Designing an antibody Fv against a redoxin domain-containing protein

The target is a redoxin domain-containing protein from Bacillales: MKLKETMPEFKGATGWLNRKVRKDDLTNITIVHFWSVSCSLCKELLPKLYTIAKNYEIDLVAVHMPRQPDDEALATVKEAVRQFDIREAVFLDHNKYLTDIYNPRFVPAYYIFDKQQQLRHMQVAGSMRLIENKIQYLLRESK

The starting Fv, with heavy (H:) and light (L:) chains each numbered sequentially: VH: QVQLVQSGAEVKKPGASVKVSCKAFGYTFTRSDIHWVRQAPGQGLEWVGWISPGLGATNYAQKFQGRVTMTRDTSISTAYMELSRLRSDDTAVYYCARDNLQLMSLDIWGQGTMVTVSS VL: DIQMTQSPSSVSASVGDRVTIACRASESVHWLLNWYQQRPGKAPQLLIYAASALQSGVPSRFSGSGSGTDFTLTINSLQPEDFATYYCQQDYSEELTFGGGTKLEIK

Predicted complex (target, then binder):
Amino acid sequence: MKLKETMPEFKGATGWLNRKVRKDDLTNITIVHFWSVSCSLCKELLPKLYTIAKNYEIDLVAVHMPRQPDDEALATVKEAVRQFDIREAVFLDHNKYLTDIYNPRFVPAYYIFDKQQQLRHMQVAGSMRLIENKIQYLLRESK
Amino acid sequence: QVQLVQSGAEVKKPGASVKVSCKAFGYTFTRSDIHWVRQAPGQGLEWVGWISPGLGATNYAQKFQGRVTMTRDTSISTAYMELSRLRSDDTAVYYCARDNLQLMSLDIWGQGTMVTVSS
Amino acid sequence: DIQMTQSPSSVSASVGDRVTIACRASESVHWLLNWYQQRPGKAPQLLIYAASALQSGVPSRFSGSGSGTDFTLTINSLQPEDFATYYCQQDYSEELTFGGGTKLEIK
Repeated sequence: MKLKETMPEFKGATGWLNRKVRKDDLTNITIVHFWSVSCSLCKELLPKLYTIAKNYEIDLVAVHMPRQPDDEALATVKEAVRQFDIREAVFLDHNKYLTDIYNPRFVPAYYIFDKQQQLRHMQVAGSMRLIENKIQYLLRESK
Repeated sequence: QVQLVQSGAEVKKPGASVKVSCKAFGYTFTRSDIHWVRQAPGQGLEWVGWISPGLGATNYAQKFQGRVTMTRDTSISTAYMELSRLRSDDTAVYYCARDNLQLMSLDIWGQGTMVTVSS
Repeated sequence: DIQMTQSPSSVSASVGDRVTIACRASESVHWLLNWYQQRPGKAPQLLIYAASALQSGVPSRFSGSGSGTDFTLTINSLQPEDFATYYCQQDYSEELTFGGGTKLEIK
């Protein structure tokens, strides 16, 4: 994806965990983040992401992107959602519908959309301070 | 063509300050961070810190806390690094580099600015 | 902060040789490890990112491997333009750190 592109529709999921969302359900600054069950860094960074989302009232959507054949096992993904304490809607992207649109090269990957659902920031791993700084910028820009 | 262009060489006495500039071309200045990295003659690379040009947030290496200040002017797409209370061991080439957040790497480097501190 | 240890500090090799350079982190940096090439008198250039991915325009004779704490840069069939200093760098922690460098010299 490129900056200023509109958030894609949440189509083509092979399933949803926790809950399902539609694009129209997302009214705040939204982070769509890509993760895999085999990604230890994804697990490590989740608590920091949740702290940011709570402090700034950010909508979150998790996209599970398999990186190896064993990542596609539903029981394995459900257990990882429990172990990683993932609480937001989880889009299972085992047919790579969103993966092909977003084209993340690595996980974890973060895509930050403004309240008009335009892509304003994308980042692979990295400092959660940079994500927080971008959110603060977007909040000041809107009014 | 993305590039970073730095200010010219500086000669300073111990105790003075130096301010190096780094002008960005060919990309949106406020959407990437600028790192500063120095290299003393015959030595390796040493990270000084970064500035995020949007709100001007900074992060400095512990070694430089209290002596370095990083700023920017978004209207001219320019980052600055000021190092105060200079000593002879601050003699180095100072580079600015763009952080490519899609790669988590410093993908574009300025040409470097030689700062010489001598009495 | 995370200390990055490179070995060897220098190596002499001939055109056509295979050269391997090691980099060790004092704690896990996962895959967040970059390699830079610096030719004499020039700024560093990104060579490899994410431990093993080649930057655009980098010849395929360069490769990177490793994860966690132990990383390797390999140059197959050394060319005259490859005589330079190589640096690893971690981007996992808030304070970025470089290895001490490996100077590759013509034999």

Every structure described here, and every gain, loss or lack of change in binding, is a computational estimate rather than a measurement.

1. How is the predicted favourability of binding affected by H:R31G + H:L55R + L:Y92H + L:E94Y? Result: it goes down, so the starting design remains the reference, the best design so far. In the reference, H:R31 touches target L3 (target residues carry no prefix), H:L55 lies against Q136 and R140, L:Y92 contacts L41 and hydrogen-bonds to E44, and L:E94 forms a salt bridge with R129. The variant cannot be placed reliably on the target, so its contacts are unknown and no single replacement can be blamed.

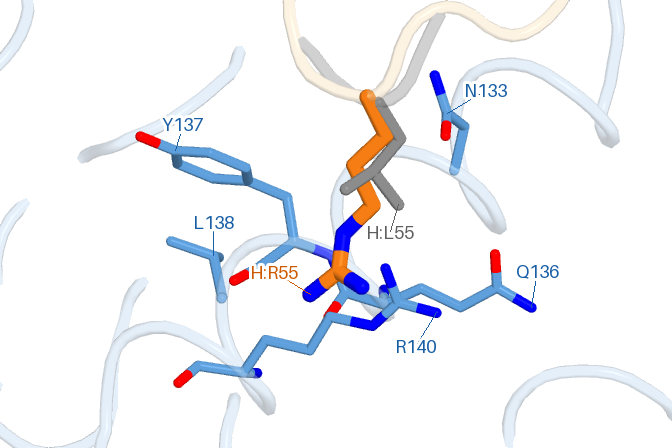
H:L55R is overlaid on the starting pose near N133, Q136, Y137 and R140, with the old side chain gray, the new one orange and target residues blue. In every panel, a dashed line is a polar contact in that particular model; the text follows the consensus of the predictions, so the two can differ.

2. Is the H:D33L design predicted to bind better than, worse than or the same as the reference? Result: far better, and it becomes the reference. The aspartate in CDR-H1 only grazes L130, whereas leucine packs against it. Giving this hydrophobic helix residue a nonpolar neighbour in place of a charge probably explains the gain. Elsewhere, H:L55 shifts from Q136 and R140 to N133 and K134, H:T58 gains a backbone hydrogen bond to R129, and H:Q102 leaves M122.

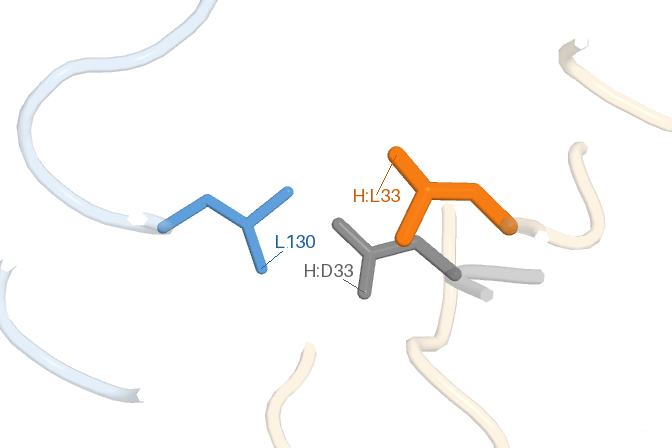
H:D33L is shown beside target L130.

3. Should you prioritize H:G54E + L:H30Y when choosing which binders to make? Result: yes, predicted binding rises, and both replacements are carried forward. In CDR-H2, a glycine with no lasting contact gives way to a glutamate that pairs with the positive charge of K134. In CDR-L1, tyrosine loses histidine's hydrogen bond to S40 but keeps one to E44, and its larger ring covers E44 as well as S40 and L41. Either replacement, or both, could be responsible.

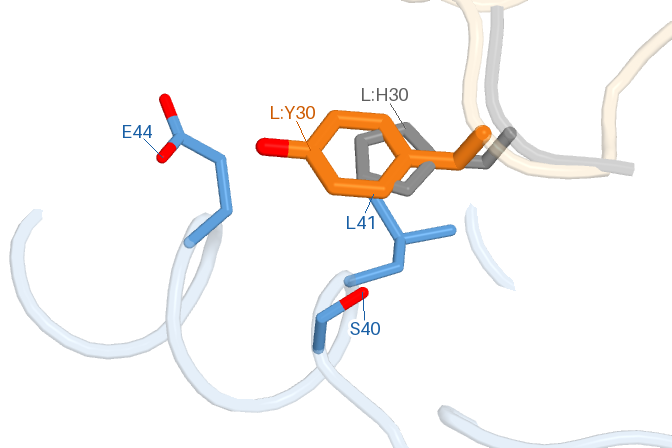
L:H30Y is shown with target S40, L41 and E44.

4. Is H:L33V + H:S52D + H:L55N + L:A53N harmful or helpful to modelled binding? Result: helpful, apparently, and all four enter the reference. Valine preserves the nonpolar contact with L130. H:D52 rests on L130, which serine hardly reaches, and adds a second salt bridge to K134. H:N55 stays against Y137 but trades leucine's packing on N133 and K134 for a hydrogen bond to the N133 backbone. In CDR-L2, L:N53 reaches F106, where alanine has no stable contact. The credit cannot be divided among them.

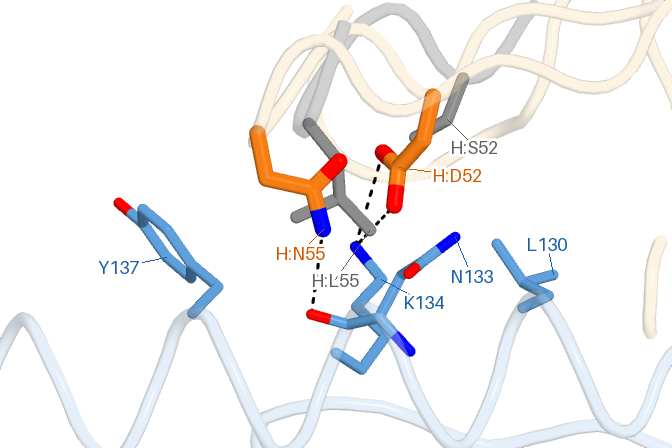
H:L55N and H:S52D appear among target L130, N133, K134 and Y137.

5. What does H:R31L + H:E54Y do to the computed favourability of binding? Result: it drops sharply, and the reference stands. Leucine touches L3 just as arginine does. H:E54, however, now bridges to both R120 and K134, and tyrosine offers only a hydrogen bond to R120 while retaining the Y137 contact. H:L101 also loses touch with Q123. Removing a negative charge from between two basic residues is the likeliest cause, though it is not tested alone.

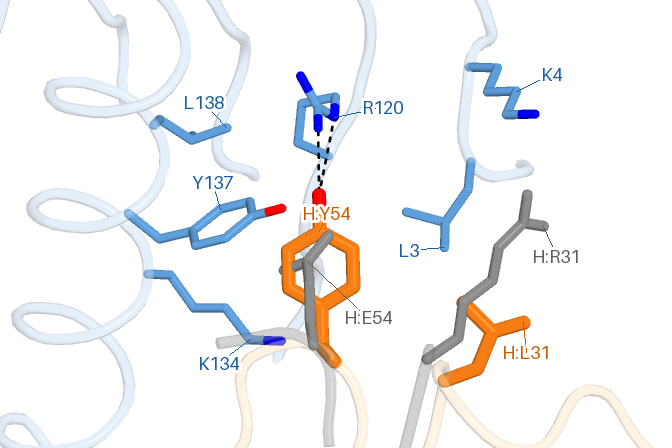
H:E54Y and H:R31L are shown with target residues including L3, R120, K134 and Y137.

6. Is H:W50N + H:L101M + L:Y49E expected to make binding better, worse or the same? Result: far worse, and none is kept. The broad ring of H:W50 covers R129 and L130, while asparagine holds neither. In CDR-H3, H:L101 packs against Q123 and L130 and makes a backbone-to-backbone hydrogen bond with V124, but methionine merely brushes M122. Framework residue L:Y49 exchanges its R105 hydrogen bond and F106 contact for a salt bridge to R105. Uncovering L130 plausibly outweighs that bridge and a few contacts gained elsewhere.

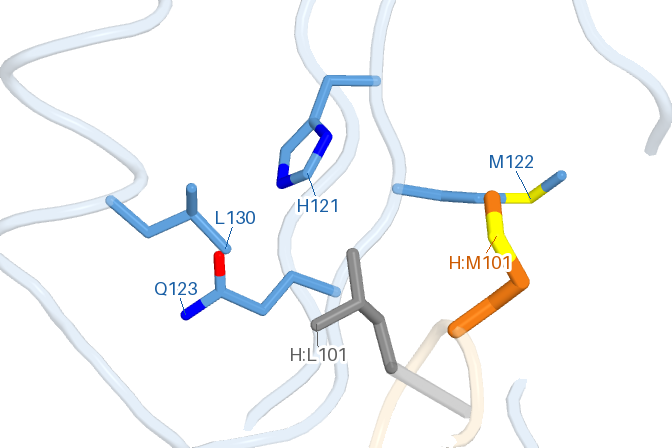
H:L101M is shown near target H121, M122, Q123 and L130.

7. Does H:N59L deserve priority among the binders you make? Result: not particularly, as predicted binding is about unchanged, and asparagine stays. H:N59 in CDR-H2 leans on R129, whereas leucine finds no steady partner, and the backbone hydrogen bond from H:T58 to R129 also disappears. These particular contacts seem to contribute little.

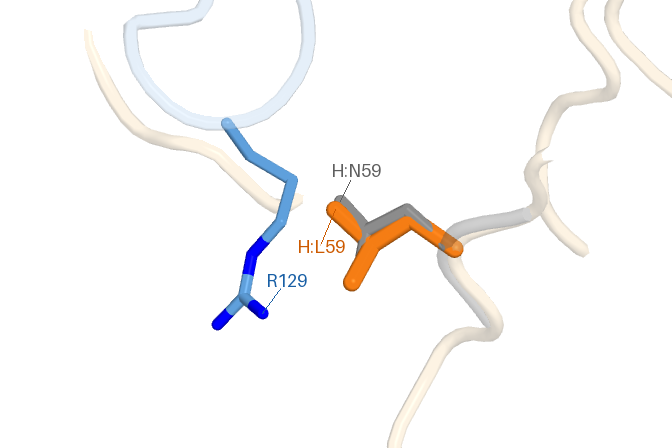
H:N59L is shown beside target R129.

8. Does H:D52H harm or help predicted binding? Result: it apparently harms it, so aspartate is retained. Both side chains lie against L130, but histidine lacks the salt bridge to K134. With only one replacement in play, this suggests that the negative charge matters here and that filling the space is not enough.

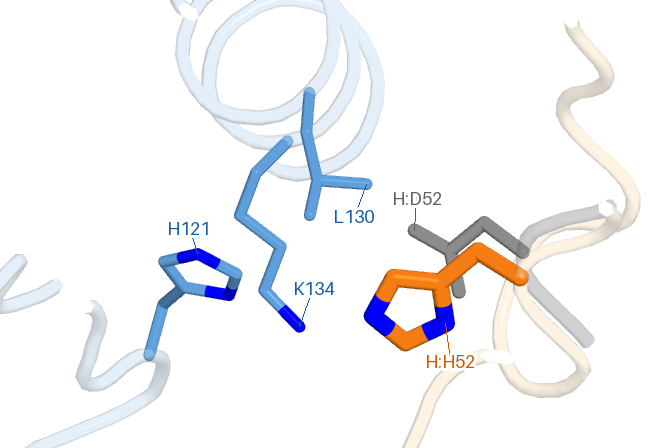
H:D52H appears with target H121, L130 and K134.

9. How does the modelled favourability of binding respond to H:R31D + H:L103H + H:M104A? Result: it goes up, and this design becomes the reference. H:D31 still touches L3 despite the reversed charge. In CDR-H3, H:H103 keeps leucine's packing against R105 and adds a hydrogen bond to it, while H:A104 gives up most of methionine's contact with V124. The new hydrogen bond, reduced bulk or altered charge could each help, and this design does not separate them.

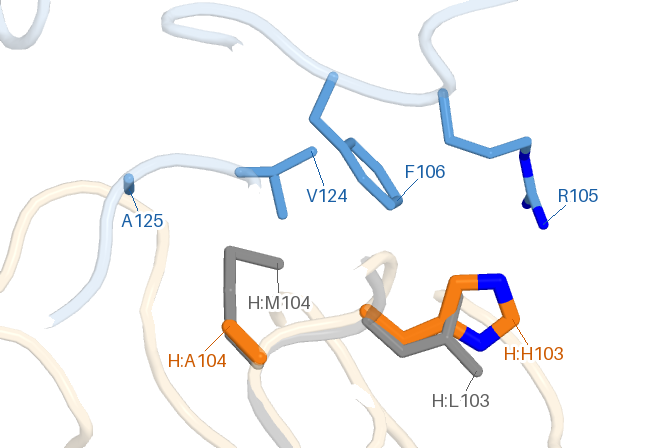
H:L103H and H:M104A are shown with target R105, F106, V124 and A125.

10. Is the L:N53V design better than, worse than or the same as the reference in computed binding? Result: about the same, and asparagine remains. Both side chains sit against the ring of F106, so this contact appears to accept either a polar or a nonpolar residue of modest size.

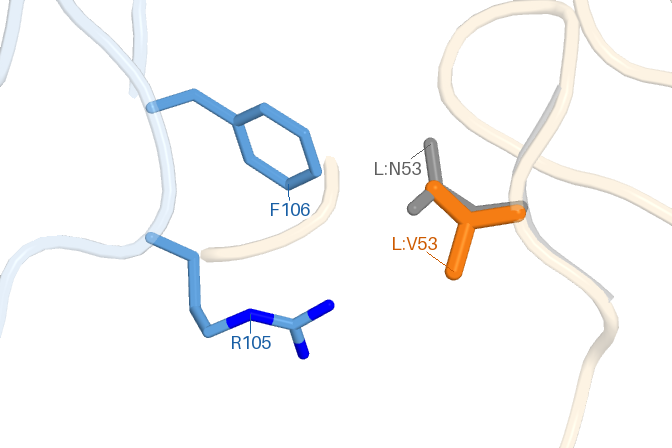
L:N53V is shown near target R105 and F106.

11. Should H:N55Y + H:L101E move up your queue of binders to make? Result: no, predicted binding falls, and the reference holds. Tyrosine keeps the Y137 contact, and adds packing on N133 and a hydrogen bond to its backbone, which asparagine no longer makes here. H:E101 preserves the Q123 contact and the backbone bond to V124 but loses L130. Putting a charge in place of leucine near that hydrophobic residue may cost more than any benefit from tyrosine.

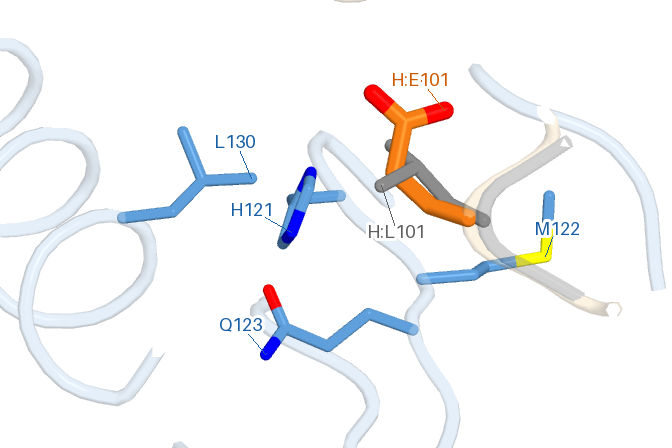
H:L101E appears near target H121, M122, Q123 and L130.

12. Is L:Y30F expected to be harmful or helpful for binding? Result: neither, apparently, so tyrosine stays. Both rings lie across S40, L41 and E44. In this reference, tyrosine no longer shows its earlier hydrogen bond to E44, which may be why its hydroxyl is dispensable.

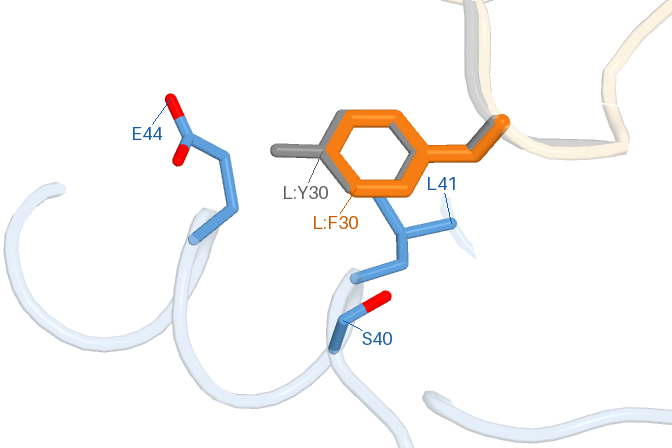
L:Y30F is shown against target S40, L41 and E44.

13. How is predicted binding affected by H:N59G + H:A104L? Result: it becomes less favourable, and neither replacement is kept. Glycine loses asparagine's hydrogen bond and most of its packing with R129. Leucine reaches V124, A125 and G126, where alanine only skims V124, but H:L101 loses Q123. Since design 7 tolerates losing H:N59, crowding by the larger H:L104 is a reasonable suspect, although glycine could also loosen CDR-H2.

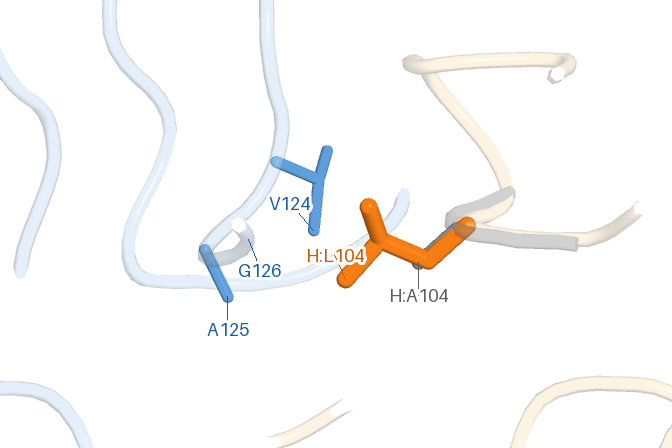
H:A104L is shown along target V124, A125 and G126.

14. Is modelled binding better, worse or the same with H:H103I + L:Y30F? Result: about the same, leaving the reference in place. Phenylalanine again matches tyrosine's contacts. Isoleucine cannot form histidine's hydrogen bond to R105, but it still packs there and also meets F106, so nonpolar contact may compensate for the lost bond.

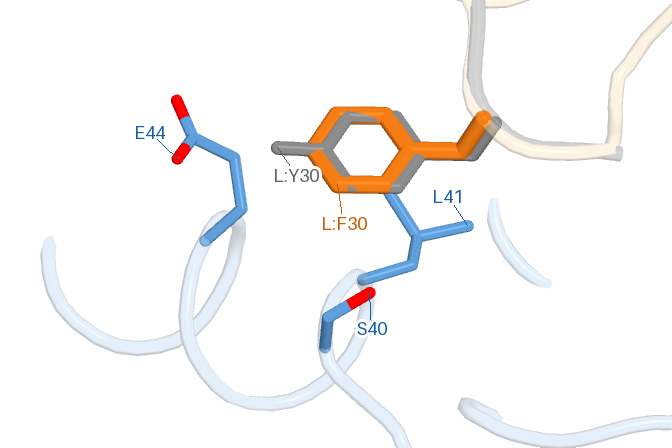
L:Y30F is drawn with target S40, L41 and E44.

15. Should you prioritize a binder carrying H:T58I? Result: there is no particular reason to, since expected binding is essentially unchanged, and threonine is kept. Threonine in CDR-H2 scarcely meets R129, while the isoleucine variant forms a backbone hydrogen bond to it. As in design 7, this bond seems to make little difference.

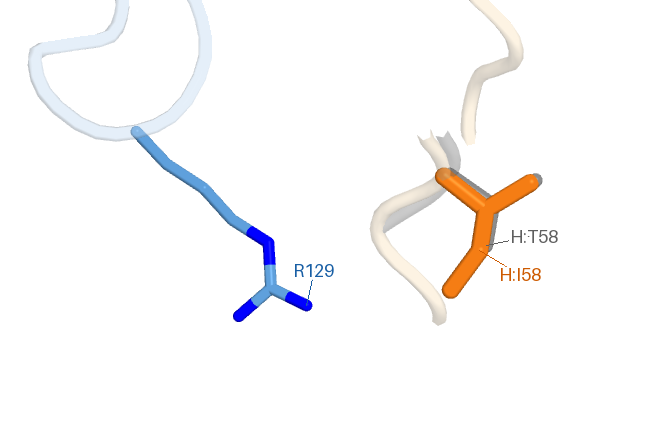
H:T58I is shown next to target R129.

The best overall is design 9, which has a confidently modelled interface and is predicted to bind far better than the start. It carries H:R31D + H:D33V + H:S52D + H:G54E + H:L55N + H:L103H + H:M104A + L:H30Y + L:A53N.

Its sequence is: VH: QVQLVQSGAEVKKPGASVKVSCKAFGYTFTDSVIHWVRQAPGQGLEWVGWIDPENGATNYAQKFQGRVTMTRDTSISTAYMELSRLRSDDTAVYYCARDNLQHASLDIWGQGTMVTVSS VL: DIQMTQSPSSVSASVGDRVTIACRASESVYWLLNWYQQRPGKAPQLLIYAASNLQSGVPSRFSGSGSGTDFTLTINSLQPEDFATYYCQQDYSEELTFGGGTKLEIK

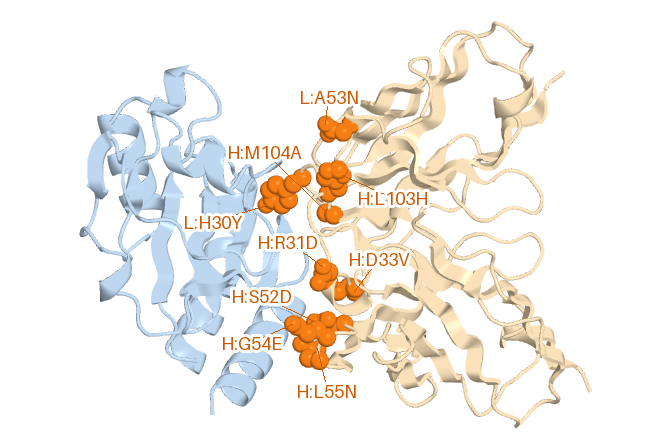
The whole final complex is shown with the target pale blue, the binder pale orange and side chains that differ from the start as orange spheres.

For this target, the predictions favour nonpolar cover over L130, with acidic side chains close by. H:V33 (or leucine), H:W50 and H:L101 provide the cover, and the backbone of H:L101 pairs with V124. H:D52 and H:E54 meet the positive charge of K134, with H:E54 also reaching R120. The clearest evidence, from single replacements, is for an aliphatic residue at H:33 and an acid at H:52.

Around S40, L41 and E44, the modelled interface relies on aromatic rings: tyrosine or phenylalanine at L:30, alongside L:W31 and L:Y92. R105 and F106 are met by L:Y49, histidine or isoleucine at H:103, and asparagine or valine at L:53, while L:E94 hydrogen-bonds along S127 to R129. H:58 and H:59 each tolerate an aliphatic replacement.

The predictions argue against removing the acids that face K134, stripping the nonpolar cover from L130, or placing a charge at H:33 or H:101. More tentatively, they favour keeping H:104 small, even though larger side chains there touch more of the target.